Engineer: The target is small ribosomal subunit protein uS8m, from Pezizomycotina.

Target sequence: MSLVHLANTCSHLQNASRARLGLTSIPDTKFHLALMLALQNSGFISSVVRGGAEPPPSHKLLTHPTSSDPAHPIEPVTRHNISSRRLWLGLKYWNSEPVLEKMSLVSKPTRRIWMDTSGLTKLVLGKNSGYVKGLTRTGECMYVSTDRGILEARECVERKLGGMLICRVR

Starting nanobody, numbered sequentially along the chain: EVQLVESGGGVVQPGGSLRLSCVASRIPIRYSPMAWYRQTPGNQRDWLATIFQAGDTKYADSVKGRFTVSRDNAKNTVYLQMNSLRPEDTALYYCRDLSRNYWGQGTLVTVSS

Modelled complex:
Amino acid sequence: MSLVHLANTCSHLQNASRARLGLTSIPDTKFHLALMLALQNSGFISSVVRGGAEPPPSHKLLTHPTSSDPAHPIEPVTRHNISSRRLWLGLKYWNSEPVLEKMSLVSKPTRRIWMDTSGLTKLVLGKNSGYVKGLTRTGECMYVSTDRGILEARECVERKLGGMLICRVR
Amino acid sequence: EVQLVESGGGVVQPGGSLRLSCVASRIPIRYSPMAWYRQTPGNQRDWLATIFQAGDTKYADSVKGRFTVSRDNAKNTVYLQMNSLRPEDTALYYCRDLSRNYWGQGTLVTVSS
């Protein structure tokens, strides 16, 4: 997994939301998929669907990208299309404003930030933990790579998990 | 109102070249994947090429190596350079903003002797 690619994705999603796009696309990687599903679960984006150089048909935008539903088959991955495979993301707006307003890295390739449950508890309460600012904005989320997958910080606290801090989103 | 306007179509002999342009008005295309399609009478529109926001491209097998898509975000324009044209390339060519699902009006390309 490349944190450089994540930085590009954070910037792009922020820019695409500010531009009021309904749909956008990022490269399909295992890490990107896990993170986008976590964002969808938190309500920042409406849909995550695998596709290619064209967006999927609108009926497939309602289908989870890991679905095995025979009526909505997942596009097969081949050697020929691996680097061109895409995740198509539905962006959300509320009262004419982006739901995903800002998205920024916390860990960098050269400086990875790890926290246990105690540190994450401080962050979700709005307190700083180490050099990381607490989550002080309503609806602000922190995403953490754990041995159980990519989870939001509040879920990490509830389940007593820690991990590498990935990004914060508001 | 928002418009995508294609231009550069015309009549050309087989083996010739054309460059199509698609200019967007009232919306920036900088963050949108943009694509080219073509349509012959009685058929559905065929996808030809996509250029993503970061500049990476993908082509249909039928045009790979002959057609090149590019973008100039400062001019809010997408281009399709078509080389080694064949009579079967005769069609109405459309550009599309894939993020907004906006289509242009099309520009006619005719390849004939």

Analyst: All structures and binding outcomes here are computational estimates, and none has been measured.

Engineer: What does R96L, in the binder's CDR3, do?

Analyst: The model makes this mutant far less likely to bind. R96 only grazes target E54 and P55, yet with leucine the binder has no reliable placement. Losing a positive charge near E54 may matter, but such light contact explains little. The starting design remains the template, the best so far, on which each mutant is built.

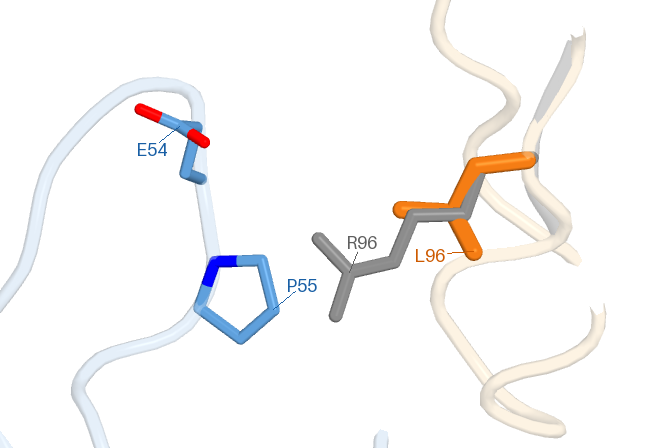
R96L is overlaid on the template's pose near target E54 and P55, with the old side chain gray, the new one orange and target residues blue. Only one of the repeated predictions is pictured each time, with dashes for its possible hydrogen bonds; the description keeps to bonds found in a majority of the models.

Engineer: And S99T, in the same loop?

Analyst: Predicted binding becomes much less likely. S99 rests against target L21 and hydrogen-bonds with the backbone of L23, including through its own backbone. Threonine keeps the hydroxyl, but the complex becomes uncertain, perhaps because the added methyl crowds this close approach.

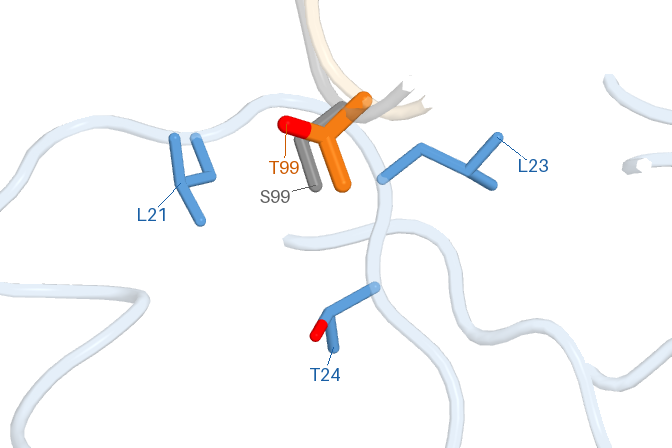
S99T is shown with target L21, L23 and T24.

Engineer: How about R100Y, next door?

Analyst: It is also far less likely to bind, by the model. R100 lies against target L21. Tyrosine could in principle cover a leucine, but no dependable arrangement emerges, so arginine's flexibility or charge may count.

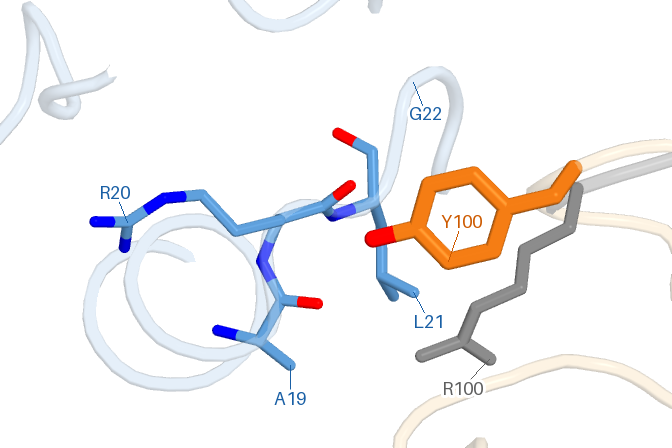
R100Y is overlaid on the template's pose beside target A19, R20, L21 and G22.

Engineer: What happens with F52E in CDR2?

Analyst: The modelled chance of binding falls sharply. The F52 ring touches target S25, A53, R86 and W88. Glutamate might pair with R86, but the mutant finds no clear position, suggesting that charge cannot substitute for this broad packing.

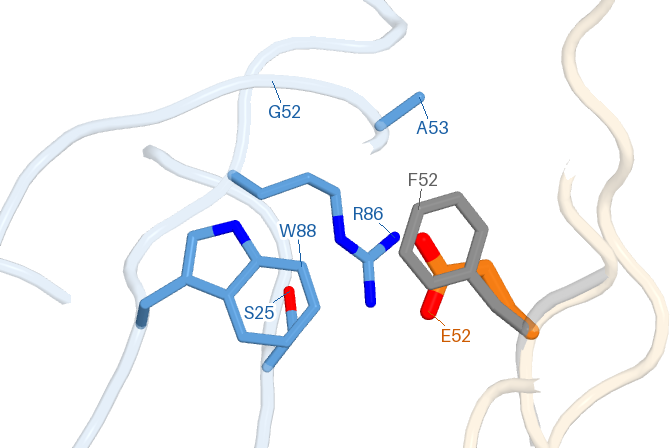
F52E is overlaid on the template's pose among target S25, A53, R86 and W88.

Engineer: What about Y31L in CDR1?

Analyst: The model finds it about as likely to bind as the template. Leucine leans on target N15 just as tyrosine does, so that contact seems not to need the ring or hydroxyl. The template keeps Y31.

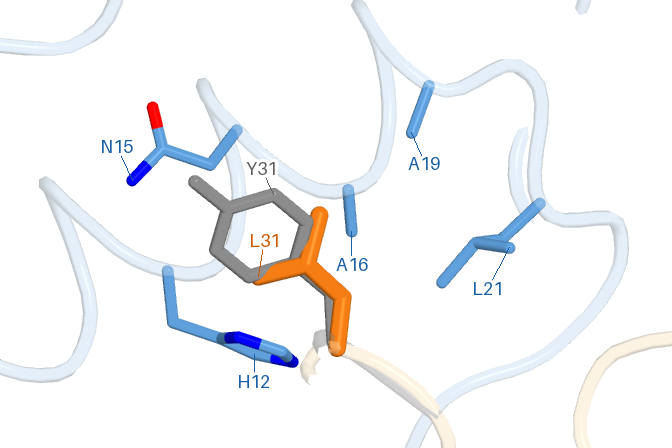
Y31L is shown with target H12, N15, A19 and L21.

Engineer: How does R100F fare?

Analyst: Binding is predicted to be much less likely. The contact with target L21 gives way to an uncertain complex, as with tyrosine, so the tyrosine hydroxyl is unlikely to be the whole problem.

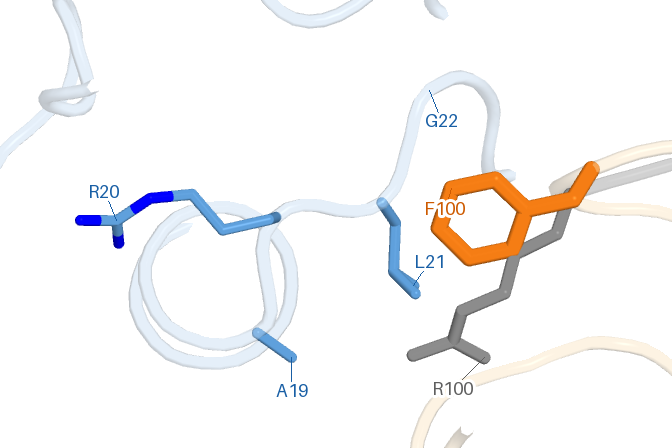
R100F is shown beside target A19, R20, L21 and G22.

Engineer: Suppose Y31M is combined with L98F in CDR3?

Analyst: That mutant is far less likely to bind in the model. In the template, Y31 meets target N15 and L98 sits against target P55 and W88. The mutant has no trustworthy placement, and neither replacement can be singled out.

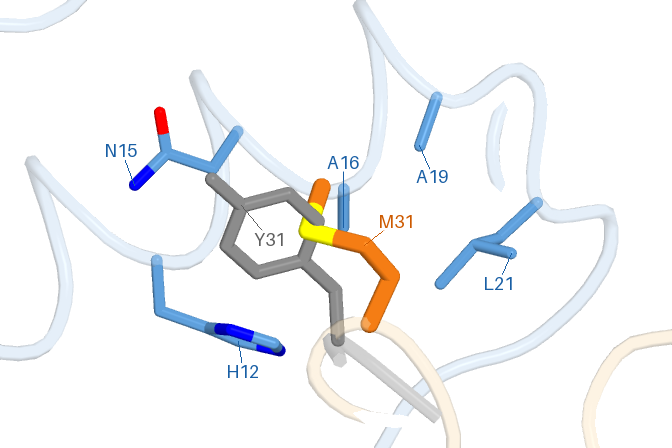
Y31M is overlaid on the template's pose near target H12, N15 and A19.

Engineer: What does Q53H do in CDR2?

Analyst: By the model it is more likely to bind, and it becomes the template. Like glutamine, histidine touches and hydrogen-bonds to target H12. The bond to the target's S25 backbone disappears, as does binder F52's contact with target A53. A rigid polar ring may suit H12, though the contacts alone don't explain the gain.

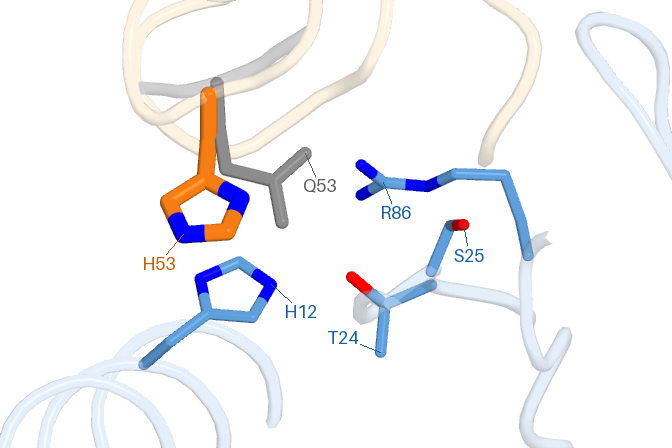
Q53H is shown with target H12, T24, S25 and R86.

Engineer: And F52V together with R100D?

Analyst: The pair makes predicted binding far less likely, with no settled complex. Valine removes the ring that covers target S25, R86 and W88, while aspartate reverses the charge beside target L21. Either could be responsible.

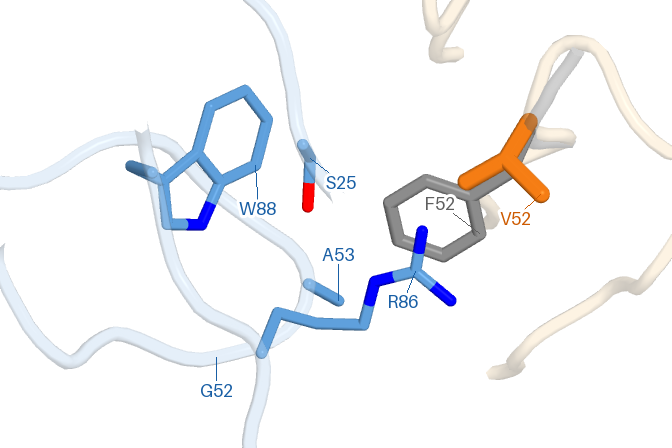
F52V is overlaid on the template's pose near target S25, R86 and W88.

Engineer: What about R100P alone?

Analyst: It is much less likely to bind, according to the model. Where arginine meets target L21, proline removes the long charged side chain and constrains the backbone. Either effect might explain why the binder's position becomes uncertain.

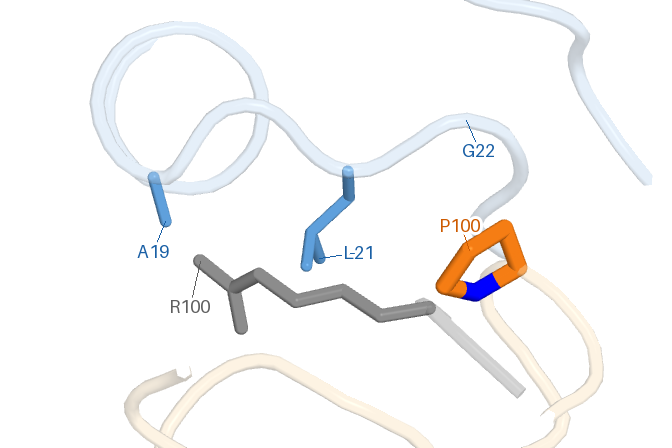
R100P is shown with target A19, L21 and G22.

Engineer: How do F52H and S99W do together?

Analyst: Their computed chance of binding is far lower, and no reliable complex forms. Histidine puts a smaller, more polar ring by target S25, R86 and W88. Tryptophan adds bulk where serine bonds to the target's L23 backbone. Their effects can't be separated.

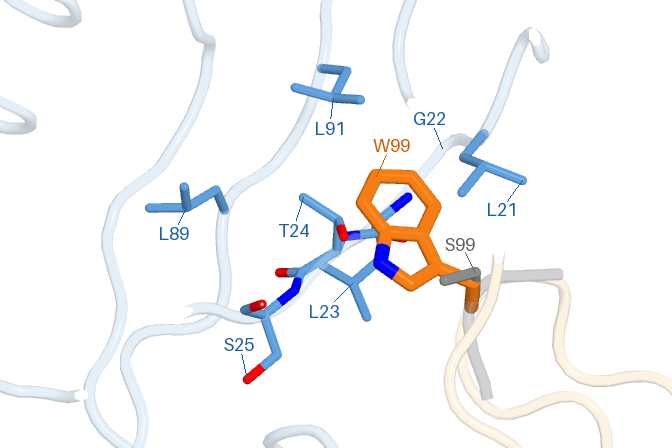
S99W is overlaid on the template's pose near target L21, G22, L23 and T24.

Engineer: What comes of L98V?

Analyst: The model rates it far less likely to bind. Valine still touches target P55 and W88, but the binder shifts. Its framework Y37 loses both packing and a hydrogen bond with target E54, and its T50 loses a bond to the target's A53 backbone. The shorter, branched side chain may keep its local contacts at their expense.

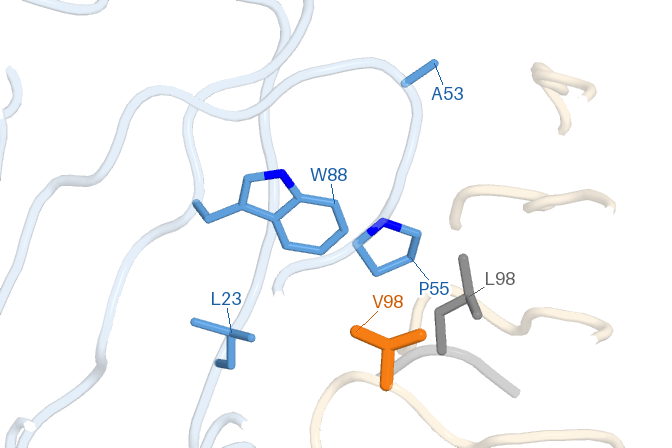
L98V is shown with target L23, A53, P55 and W88.

Engineer: And S99M?

Analyst: Binding is again predicted to be much less likely. Methionine might suit target L21, but it lacks serine's hydroxyl for the L23 backbone, and the placement becomes unreliable. Taken with threonine, this suggests little room here.

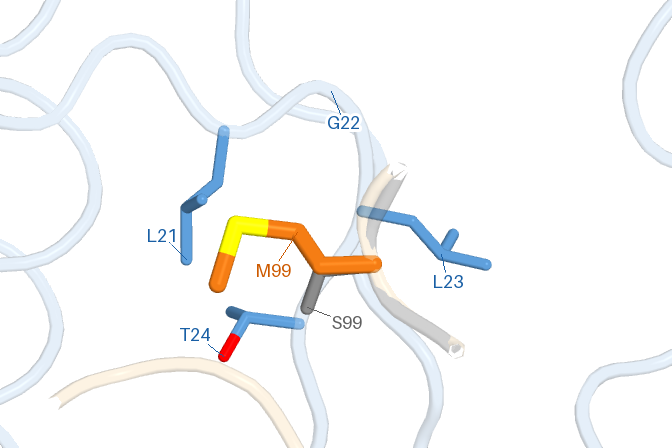
S99M is overlaid on the template's pose beside target L21, G22, L23 and T24.

Engineer: What about R96Y with L98E?

Analyst: This mutant is far less likely to bind by the model, which cannot place it with confidence. R96 only brushes target E54 and P55, while L98 lies against P55 and W88. A more negative loop could repel target E54, but neither replacement is isolated.

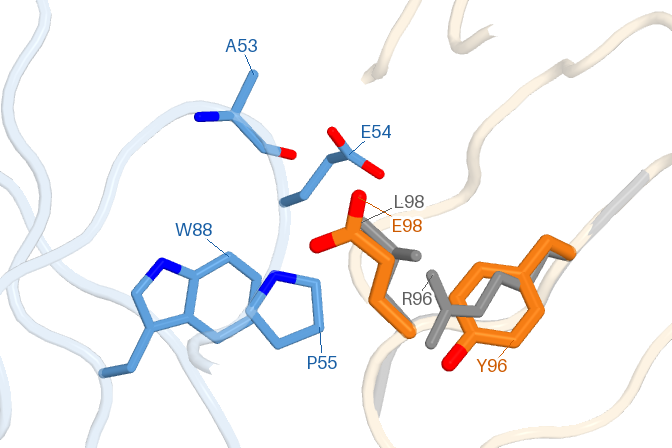
R96Y and L98E are overlaid on the template's pose near target E54, P55 and W88.

Engineer: How about A54D in CDR2 with L98S?

Analyst: Predicted binding becomes more likely, and both replacements join H53 in the template. Binder A54 has no steady contact, whereas D54 forms a salt bridge with target R86. S98 keeps target P55 but gives up W88. Binder F52 also regains target A53, and binder R96 settles against P55. The salt bridge is a plausible cause, but the credit belongs to the pair.

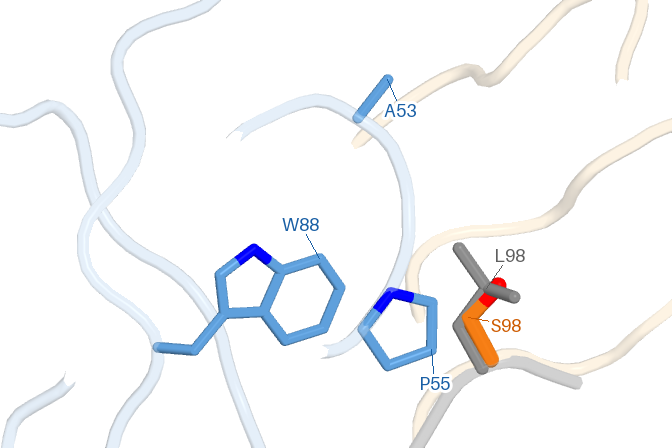
L98S is shown with target A53, P55 and W88.

Engineer: What does P28S do in CDR1?

Analyst: It leaves the design much less likely to bind in the model. P28 has no steady target contact, so contacts don't explain why the complex turns uncertain. Proline may hold the loop in shape.

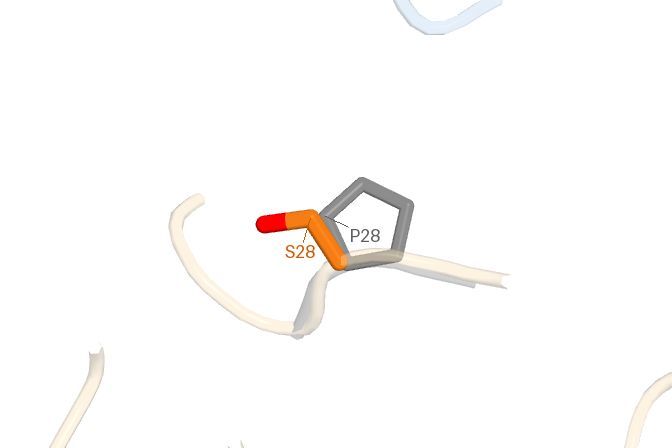
P28S is overlaid on the template's pose, with no target residue close enough to draw.

Engineer: And K58G in CDR2?

Analyst: This mutant is more likely to bind, by the model, and becomes the template. Lysine touches target A53, S84 and R86 and bonds to the S83 backbone, while glycine only skims A53. Binder T50 now presses on target A53, and binder S99 gains backbone-to-backbone bonds with target G22 and L23. Binder Y37 lets go of target E54, and binder R96 of target P55. Removing the long side chain may let the binder settle differently, favoring backbone pairing.

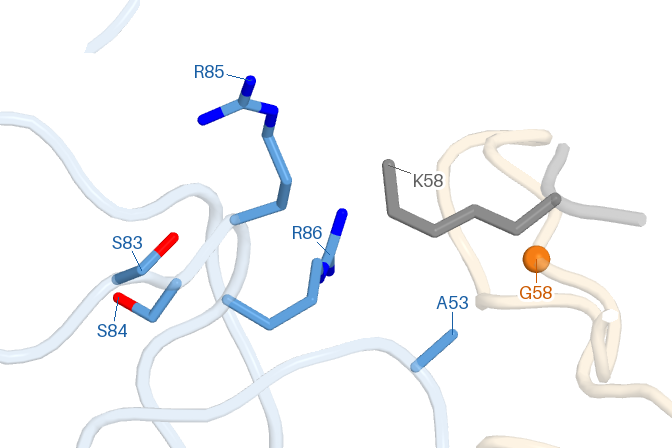
K58G is shown with target A53, S83, S84 and R86.

Engineer: Which design is best overall?

Analyst: The one carrying Q53H, A54D, K58G and L98S. The model is confident in its interface and finds it far more likely to bind than the start.

Its sequence: EVQLVESGGGVVQPGGSLRLSCVASRIPIRYSPMAWYRQTPGNQRDWLATIFHDGDTGYADSVKGRFTVSRDNAKNTVYLQMNSLRPEDTALYYCRDSSRNYWGQGTLVTVSS

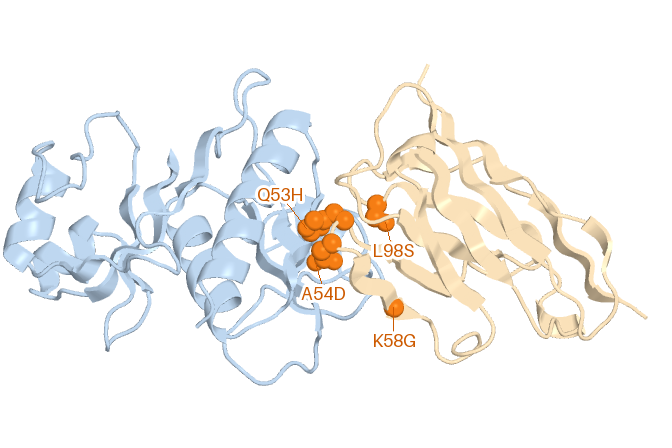
The whole final complex is shown with the target pale blue, the binder pale orange and side chains that differ from the start as orange spheres.

Engineer: What does this target want from a binder?

Analyst: In CDR2, the predictions favor a nonpolar ring at 52 against target S25, A53, R86 and W88, histidine at 53 for target H12, and glycine over lysine at 58. Binder D54 and D56 both pair with target R86. In CDR3, they favor a small serine at 99 along the target's G22 and L23 backbone, and arginine at 100 against target L21. Serine at 98, beside target P55, is supported only together with D54.

Around these, binder W47 and T50 hold target A53, P33 meets target W88, and either tyrosine or leucine at 31 serves target N15. The predictions argue against enlarging binder S99, giving up F52, placing aromatics or proline at 100, or using valine at 98. They also favor keeping binder P28 and R96, however little those touch the target.